# Variants of an antibody Fv against a TfoX/Sxy family protein

The starting design is an antibody Fv set against a TfoX/Sxy family protein from Acidimicrobiia.

Target sequence: MGEKGARTTGDAAAAAEHLVDALQSLGAVRSKKMFGGFGIFCDDVMFGLVDSAGAGFFRAADEQIADLEAKGSVGHGRMPYWSISQSELGDEDALMARASVALETARAAKKK

Starting design: VH: QVQLVQSGAEVKKPGASVKVSCKASGYTFTDALINWMRQAPGQGLEWMGWIFPYDGLTTYADKFQGRVTFTLDTSISTAYMELSRLRSDDTAVYYCARQDFEDDKLALDKWGQGTLVTVSS VL: DVVMTQSPLSLPVTLGQPASISCRSSQSVQDPGGYNLLHWYLQKPGQSPQLLIYLASNRAWGVPDRFSGSGSGTDFTLKISRVEAEDVGVYYCMQNLYKSQTFGQGTKLEIK

Computed backbone of the complex, before any changes:
């Protein structure tokens, strides 16, 4: 349920824009509206998403899931994407490391 | 005009496999999910899972995990559902459906015509 | 899995009269952005299901305005203001917020 305001694509759009800007060193990173929020792509490979409330998620490989859960990451619920923590968002090296693994995972899956 | 056209009816014996095709037209095949459902005679709809043609990502309903496989041939805009180790209670009409997310509908907005699979000895 | 419970399962209606179908989910189907991922489908005799209402309250293209959807969270209703002969069939609610997507049992609408 909405708390005090309408759900807005503005919040999700701002979050997606921030992520795209923060991840430019990976390559041609862009966003596209999808899934009620935004998909995050590099060179036409989807590796992240931003949900309708503006929460960010990165694609996770199966072997990462136990560690992500231990760190308090939550699954998106519909997609194999796991939430980005506030500490990761505030730590450029951590964010980039997580994003690089997500992109590598997504590239391996698309290659098949 | 969006269309999903499925392969024809099949009769199979217990223990066999079946592969149903779903050919999409009228939209960019990689821009939407393809969901698979089934409906046993006189029964309701049951979701089997989906595949994302963009990157091949799949999700299978727990009940079918290990027996169902979704595949793609993107060159002909076609999705496939293969169900193995068939039993008589797998007799059903199998549907593919597109999940649209360009307009934030997130719903199954176009369905194939259905494929009857009959499993009998 | 989220259980979707429809009521009634059989709905005989006099032509021209209103009809109402309830759908209740065992867990909230509202996403973090406030969207209710609850959809209604109609399966007419001998046909594939067709989308009727998406996101609880939005009519799909071509659906007459005598159909309306309402509800939030766990409790949803489909209404037909004046039933016509072409409305005969089985109505399903469906949630796709969670990984495991589920349909209600169906409500068979018939003209008495």
């Amino acid at each position: 349920m909405g708390e005090k305001g309408a759900r807005t694509t503005g919040d999700a759009a701002a979050a997606a824009e921030h992520l795209v800007d923060a991840l430019q060193s990976l390559g041609a990173v862009r966003s596209k509206k999808m899934f009620g929020g935004f998909g995050i792509f590099c060179d036409d490979v989807m590796f992240g998403l931003v949900d309708s409330a503006g929460a960010g998620f990165f694609r996770a490989a199966d072997e990462q899931i136990a560690d992500l859960e231990a760190k308090g990451s939550v699954g998106h619920g519909r997609m194999p994407y796991w939430s980005i923590s506030q500490s990761e968002l505030g730590d450029e090296d951590a964010l980039m490391a997580r994003a690089s693994v997500a992109l590598e995972t997504a590239r391996a899956a698309k290659k098949k | 005009q969006v269309q999903l056209v499925q392969s024809g009816a099949e009769v199979k014996k217990p223990g066999a496999s079946v592969k149903v095709s779903c050919k999409a037209s009228g939209y960019t095949f990689t821009d939407a999910l393809i969901n698979w459902m089934r409906q046993a005679p006189g029964q309701g709809l049951e979701w089997m899972g989906w595949i994302f043609p963009y990157d091949g990502l799949t999700t299978y309903a727990d009940k079918f995990q290990g027996r169902v496989t979704f595949t793609l041939d993107t060159s002909i805009s076609t999705a496939y559902m293969e169900l193995s180790r068939l039993r008589s209670d797998d007799t059903a009409v199998y549907y593919c459906a597109r999940q649209d997310f360009e307009d934030d509908k997130l719903a199954l907005d176009k369905w194939g015509q259905g494929t009857l699979v009959t499993v009998s000895s | 899995d989220v259980v979707m419970t429809q009521s009634p399962l059989s709905l005989p209606v006099t032509l021209g009269q209103p009809a109402s179908i309830s759908c209740r989910s065992s867990q909230s189907v509202q996403d973090p952005g406030g969207y209710n991922l609850l959809h209604w489908y109609l399966q007419k005799p001998g046909q594939s299901p067709q989308l009727l209402i998406y996101l609880a309250s939005n009519r799909a293209w071509g659906v007459p305005d005598r159909f309306s959807g309402s509800g939030s969270g766990t409790d949803f209703t489909l209404k037909i203001s004046r039933v016509e002969a072409e409305d005969v069939g089985v109505y399903y609610c469906m949630q796709n917020l969670y990984k495991s997507q589920t349909f209600g049992q169906g409500t068979k609408l018939e003209i008495k």

Binder residues carry H: for the heavy chain or L: for the light chain, and target residues have no prefix. Numbering is sequential along each chain. All structures and binding changes here are computed predictions, not experimental observations.

H:L33, H:F52, H:F101 and H:L106 gather around the target's F35, while H:W50 and H:L57 lie against M79 and P80. Salt bridges join H:D31 and H:E102 to K32, H:D104 to K33, and H:D55 to R59. The light chain meets S52 through CDR-L1. Each design is made from the best so far, called the parent, and compared with it.

## H:D104R

Problem. H:D104 in CDR-H3 forms a salt bridge with K33. What does arginine do here?

Solution. The design ranks worse, and the parent stays. The model cannot place this variant reliably, but the edit probably turns attraction to K33 into repulsion.

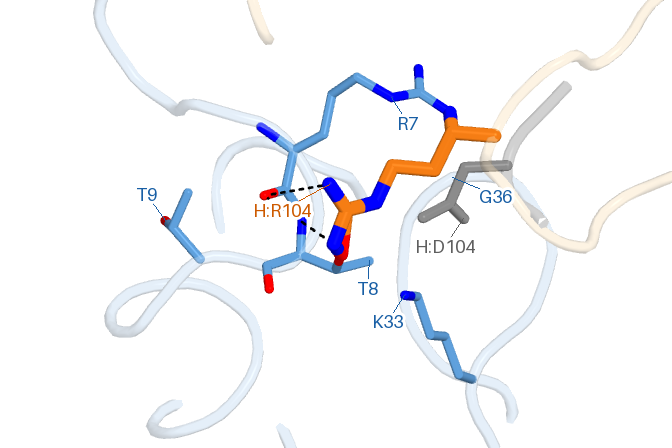
H:D104R near K33 and G36, with the old side chain gray, the new one orange and target residues blue. Each close-up shows one of several predicted models, with close polar atoms joined by dashes; the text follows the consensus of the predictions, so the two can differ.

## L:P32W

Problem. L:P32 in CDR-L1 grazes D51, S52 and A53. How does tryptophan compare?

Solution. Predicted affinity falls sharply, and the edit is dropped. No dependable pose emerges. The large ring may not fit, or the loop may need proline's rigidity.

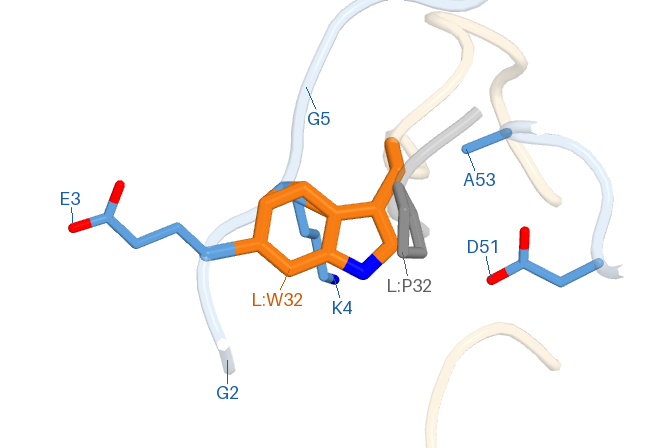
L:P32W near K4, G5, D51 and A53.

## L:Q101D

Problem. L:Q101 in CDR-L3 has no lasting contact with the target. What follows from aspartate?

Solution. The design ranks better and becomes the parent. L:D101 forms a salt bridge with R78, which also gains hydrogen bonds to H:Q99 and the backbones of L:N96 and L:Y98. The negative charge probably holds this flexible arginine where its other partners can reach it.

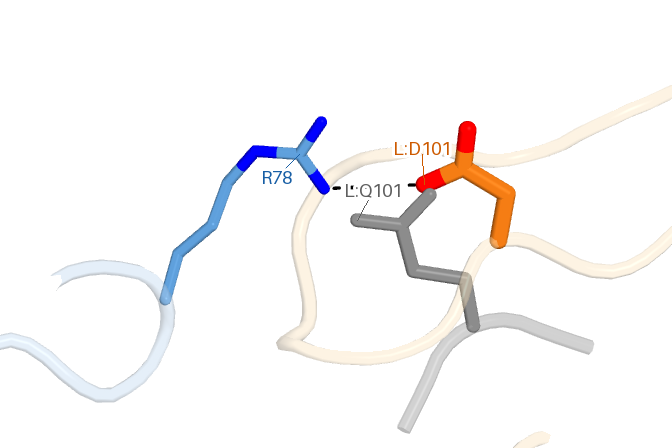
L:Q101D with the target's R78.

## L:G33D

Problem. L:G33 in CDR-L1 hydrogen-bonds to S52 through its backbone. What happens when it becomes aspartate?

Solution. By the model, the design is far less likely to bind, so glycine stays. Its pose is uncertain. There may be no room for a side chain, or the loop may need a backbone shape that glycine adopts most easily.

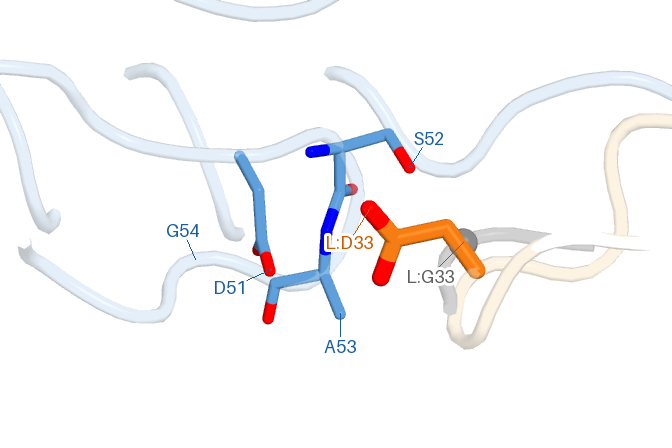
L:G33D laid onto the parent's pose, near D51, S52 and A53.

## H:G56N

Problem. H:G56 in CDR-H2 makes no consistent target contact. How does asparagine fare?

Solution. Predicted affinity rises, and the edit is carried forward. H:N56 hydrogen-bonds to the backbone of K110. Elsewhere, H:F52 gains contact with M79, H:Y54 trades its D44 contacts for M34, and L:K99 makes a backbone hydrogen bond with G77. The amide's reach may explain the gain, though these rearrangements could contribute.

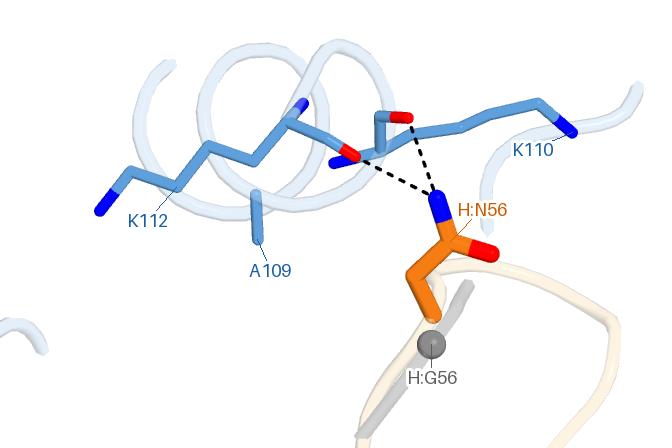
H:G56N near A109, K110 and K112.

## H:Q99F/H:F101V/L:Y98H

Problem. In CDR-H3, H:Q99 hydrogen-bonds to R78 and H:F101 rests against M34 and F35. In CDR-L3, the backbone of L:Y98 bonds to R78. What do phenylalanine, valine and histidine, respectively, do together?

Solution. The predicted effect is positive, and this design becomes the parent. H:F99 gives up the R78 bond and lies against F35. H:V101 still touches M34 and F35 and adds a backbone-to-backbone hydrogen bond with F35, while L:H98 keeps the bond to R78.

H:Y54 gains bonds to D44 and K110, and L:Y35 reaches G5, but H:W50 leaves R78 and H:F52 leaves M46 and M79. A closer nonpolar fit around F35 is a plausible cause, although no single edit can be credited.

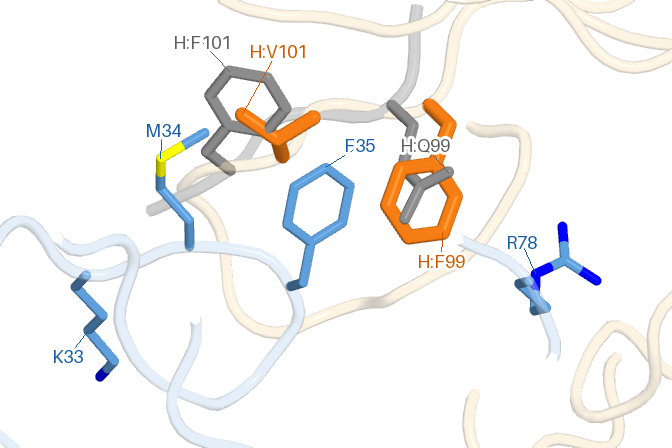
H:F101V and H:Q99F with K33, M34, F35 and R78.

## H:L106W

Problem. H:L106 in CDR-H3 sits against F35 and G36. What is the effect of tryptophan?

Solution. The design ranks far worse, and leucine stays. H:W106 touches both residues and also S52, so the contacts alone do not explain the loss. The rigid ring may be too bulky for a space that suits leucine.

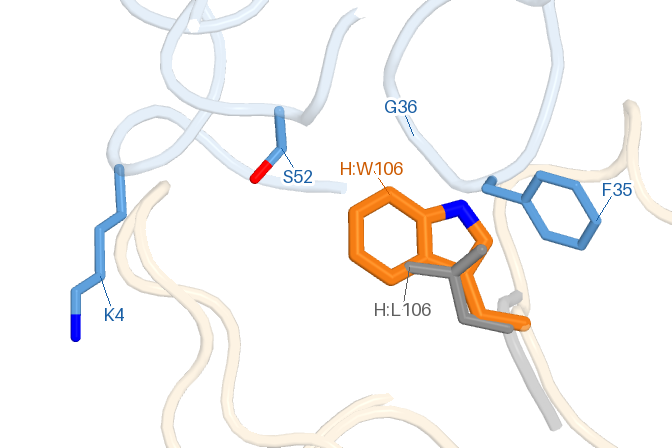
H:L106W near F35, G36 and S52.

## H:N56L/L:G33A/L:D101A

Problem. In the current parent, H:N56 only brushes K112, the L:G33 backbone bonds to T8 and S52, and L:D101 pairs with R78. What if the first becomes leucine and the others alanine?

Solution. Predicted affinity falls steeply, and none of the edits is kept. H:L56 and L:A101 make no stable contact, and L:H98 loses its bond to R78. L:A33 presses against S52 and A53 without glycine's hydrogen bonds. Releasing R78 and disturbing CDR-L1 are both likely costs, but their shares cannot be separated.

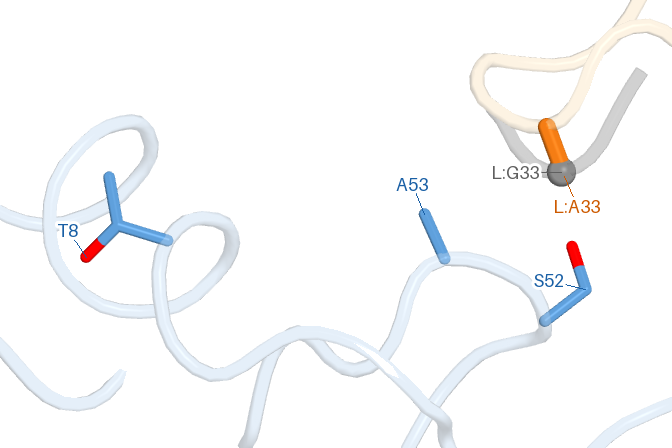
L:G33A near T8, S52 and A53.

## L:L97D

Problem. L:L97 in CDR-L3 lightly touches R78. What does aspartate do in its place?

Solution. The design ranks about the same, and the parent stays. L:D97 makes no lasting target contact. An acid near R78 apparently needs suitable geometry as well as the opposite charge.

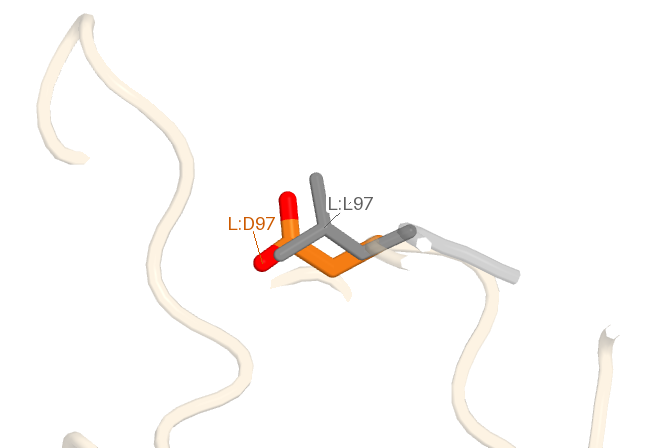
L:L97D, with no target residue close enough to draw.

## H:Y54N/L:K99R/L:D101P

Problem. H:Y54 in CDR-H2 lies against F41, D44 and K110, hydrogen-bonding to K110 and the D44 backbone. In CDR-L3, L:K99 grazes G77 and R78, and L:D101 pairs with R78. How do asparagine, arginine and proline fare at these positions?

Solution. The design is less likely to bind, by the model, and is set aside. H:N54 only skims K110, and L:R99 only skims G77. L:P101 cannot form the salt bridge, and L:H98 loses its R78 bond. The cost probably comes from the missing aromatic ring, the missing acid, or both.

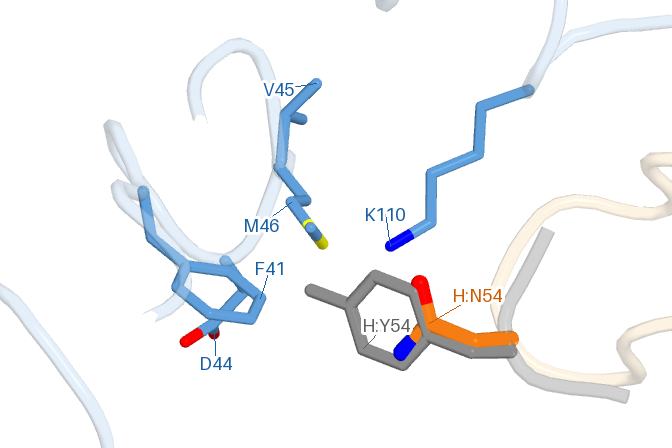
H:Y54N near F41, D44 and K110.

## L:G34D

Problem. L:G34 in CDR-L1 has no regular partner on the target. What happens with aspartate?

Solution. Predicted affinity is essentially unchanged, and the parent is retained. L:D34 finds no partner either. This position seems to have room for the acid that position L:33 does not tolerate.

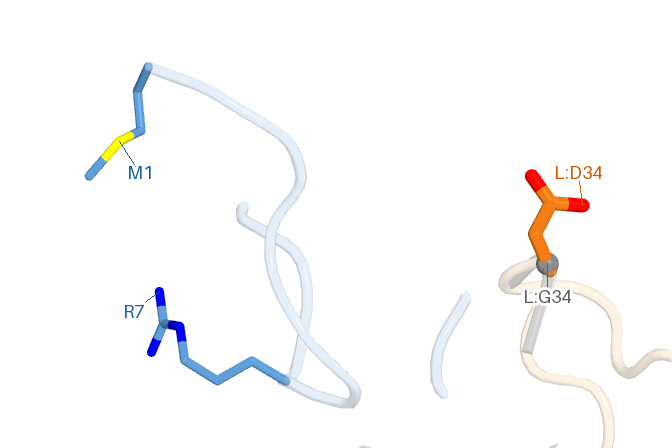
L:G34D with the target's M1 and R7.

## L:L97E

Problem. L:L97 makes only glancing contact with R78. How does glutamate, one carbon longer than aspartate, compare with this leucine?

Solution. The predicted effect is neutral, and leucine stays. L:E97 merely grazes R78, and L:G33 loses its bond to T8. Neither acid forms a salt bridge, which suggests that this position is poorly aimed at the arginine.

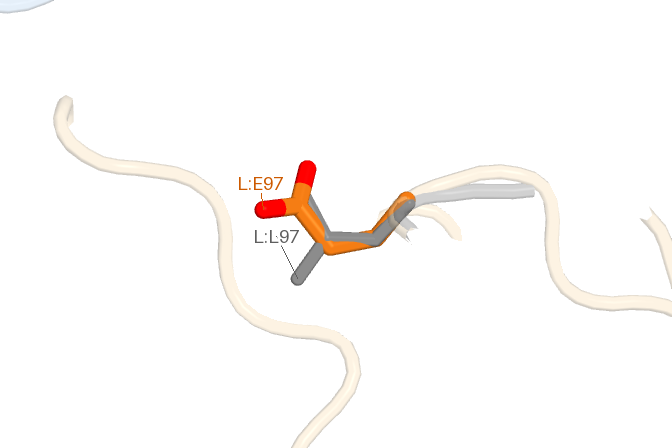
L:L97E, with no target residue within drawing range.

## H:Y54K/L:G33I/L:N58Q

Problem. H:Y54 contacts F41, D44 and K110, the L:G33 backbone bonds to T8 and S52, and L:N58 in CDR-L2 has no stable contact. What follows from lysine, isoleucine and glutamine, respectively?

Solution. The design ranks far worse and is dropped. H:K54 still touches F41 but brings its positive charge close to K32. L:I33 lies against T8, S52 and A53 without the backbone bonds, and L:Y35 loses G5 and S52. L:Q58 remains unengaged. Charge repulsion and crowding in CDR-L1 may both contribute.

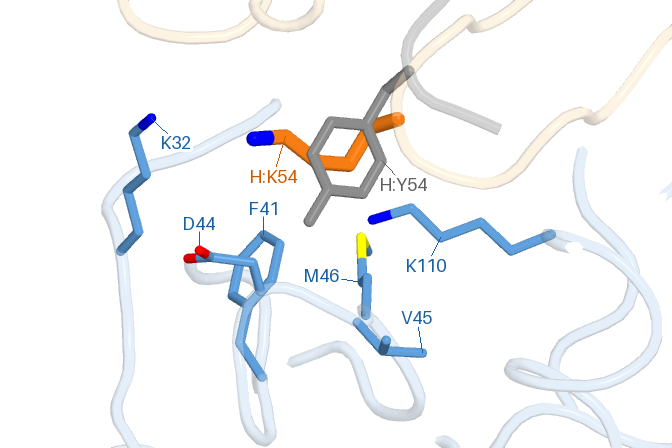
H:Y54K near K32, F41, D44 and K110.

## H:W50Y/H:N56D/H:L57N

Problem. In CDR-H2, H:W50 rests on M79, H:N56 brushes K112, and H:L57 covers M79 and P80. What is the combined effect of tyrosine, aspartate and asparagine?

Solution. The predicted effect is strongly negative, so the parent stands. H:D56 gains a salt bridge with R59, but H:Y50 only grazes R78, H:N57 hardly meets M79 and P80, and H:Y54 loses its hydrogen bonds. The new charge pair probably cannot make up for the lost nonpolar packing, though no edit is tested alone.

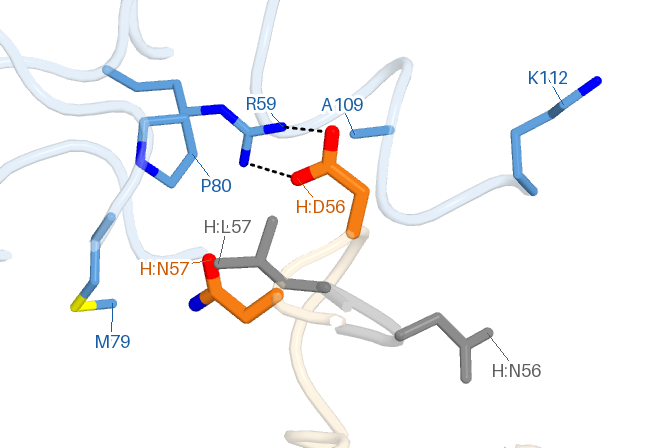
H:L57N and H:N56D near R59, M79 and P80.

## L:G33H

Problem. The backbone of L:G33 bonds to T8 and S52. What does histidine do as the only edit?

Solution. By the model, the design is much less likely to bind, and glycine is kept. L:H33 lies against S52 and A53 and bonds to their backbones, but the pose shifts. H:Y54 loses its K110 bond, H:L106 leaves G36, and L:Y35 leaves G5. Making room for a side chain here seems to disturb the wider interface.

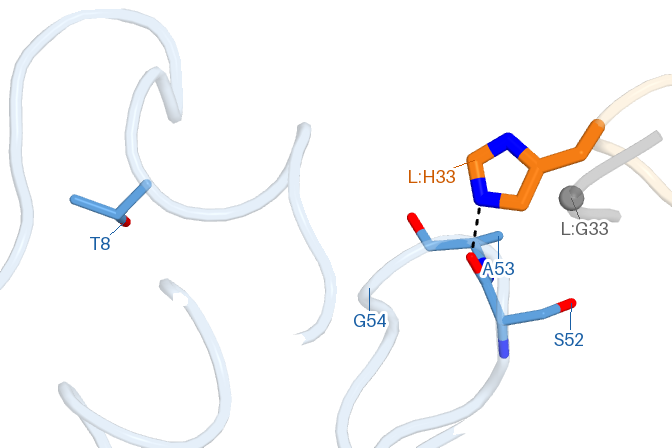
L:G33H near T8, S52 and A53.

## L:N58Y

Problem. L:N58 in CDR-L2 makes no sustained target contact. How does tyrosine fare?

Solution. The design ranks about level with the parent, which stays. L:Y58 makes no sustained contact either, probably because it lies outside the binding surface.

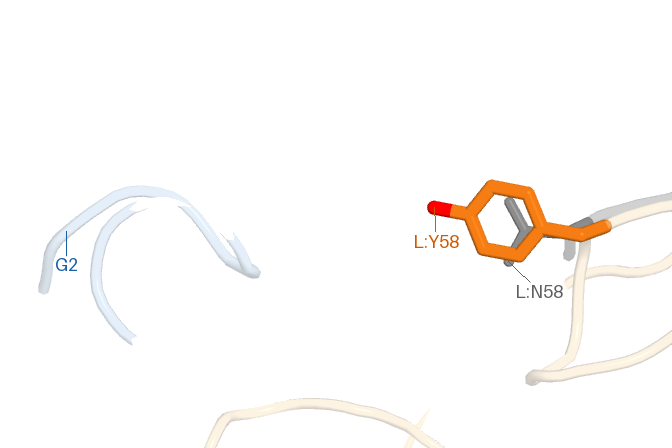
L:N58Y with the target's G2.

## L:Y35L

Problem. L:Y35 in CDR-L1 lies against K4, G5 and S52. What happens with leucine?

Solution. Predicted affinity hardly moves, and the parent remains. L:L35 has no lasting contact, and the bonds from H:Y54 to K110 and from L:G33 to T8 disappear. These contacts apparently contribute little.

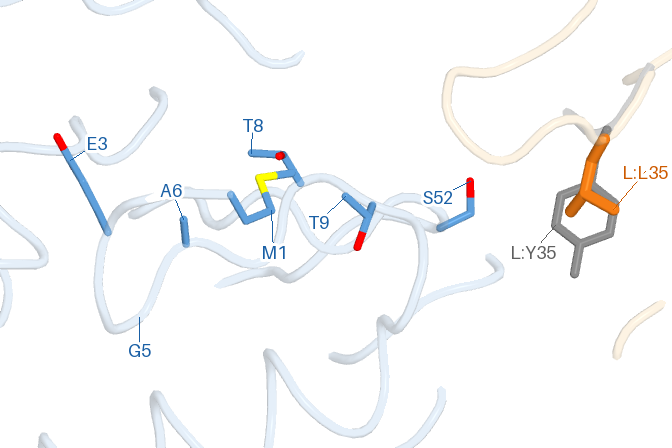
L:Y35L near G5, T8 and S52.

## The final design

The best design is the start plus H:G56N/H:Q99F/H:F101V/L:Y98H/L:Q101D. It ranks far better than the start, and its interface is predicted with confidence.

Final design: VH: QVQLVQSGAEVKKPGASVKVSCKASGYTFTDALINWMRQAPGQGLEWMGWIFPYDNLTTYADKFQGRVTFTLDTSISTAYMELSRLRSDDTAVYYCARFDVEDDKLALDKWGQGTLVTVSS VL: DVVMTQSPLSLPVTLGQPASISCRSSQSVQDPGGYNLLHWYLQKPGQSPQLLIYLASNRAWGVPDRFSGSGSGTDFTLKISRVEAEDVGVYYCMQNLHKSDTFGQGTKLEIK

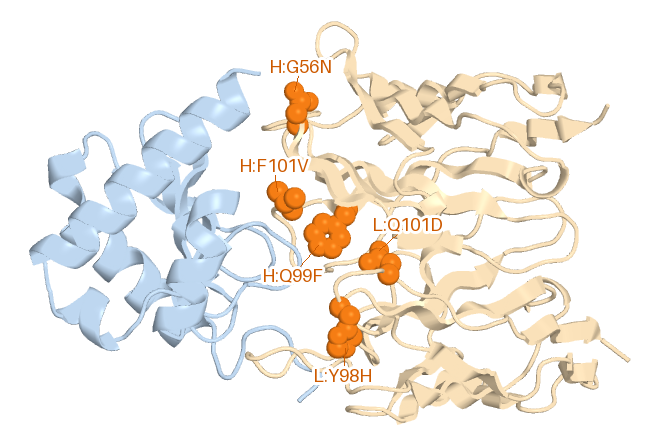
The whole final complex, with the target pale blue, the binder pale orange and side chains that differ from the start as orange spheres.

## What this target wants from a binder

The predictions favor a snug nonpolar pocket around M34 and F35, built from H:L33, H:F52, H:F99, H:V101 and H:L106. Beside it they favor H:W50 and H:L57 over the M79 and P80 patch, and aromatic H:Y54 against F41, although the evidence for these three comes from combined edits.

They also favor acids positioned to pair with basic target residues, most clearly L:D101 with R78 and H:D104 with K33. H:D31, H:E102 and H:D55 make similar bridges but are not varied. Asparagine is preferred to glycine at H:56, though its bond to K110 does not persist in the final design. Near S52, the model prefers L:P32 and L:G33, and every design that replaces this glycine ranks far worse.

The edits tried at L:34, L:35, L:58 and L:97 make little predicted difference. The predictions argue against a side chain at L:33, tryptophan at L:32 or H:106, a positive charge facing K33, and trading the nonpolar contacts of CDR-H2 for polar ones.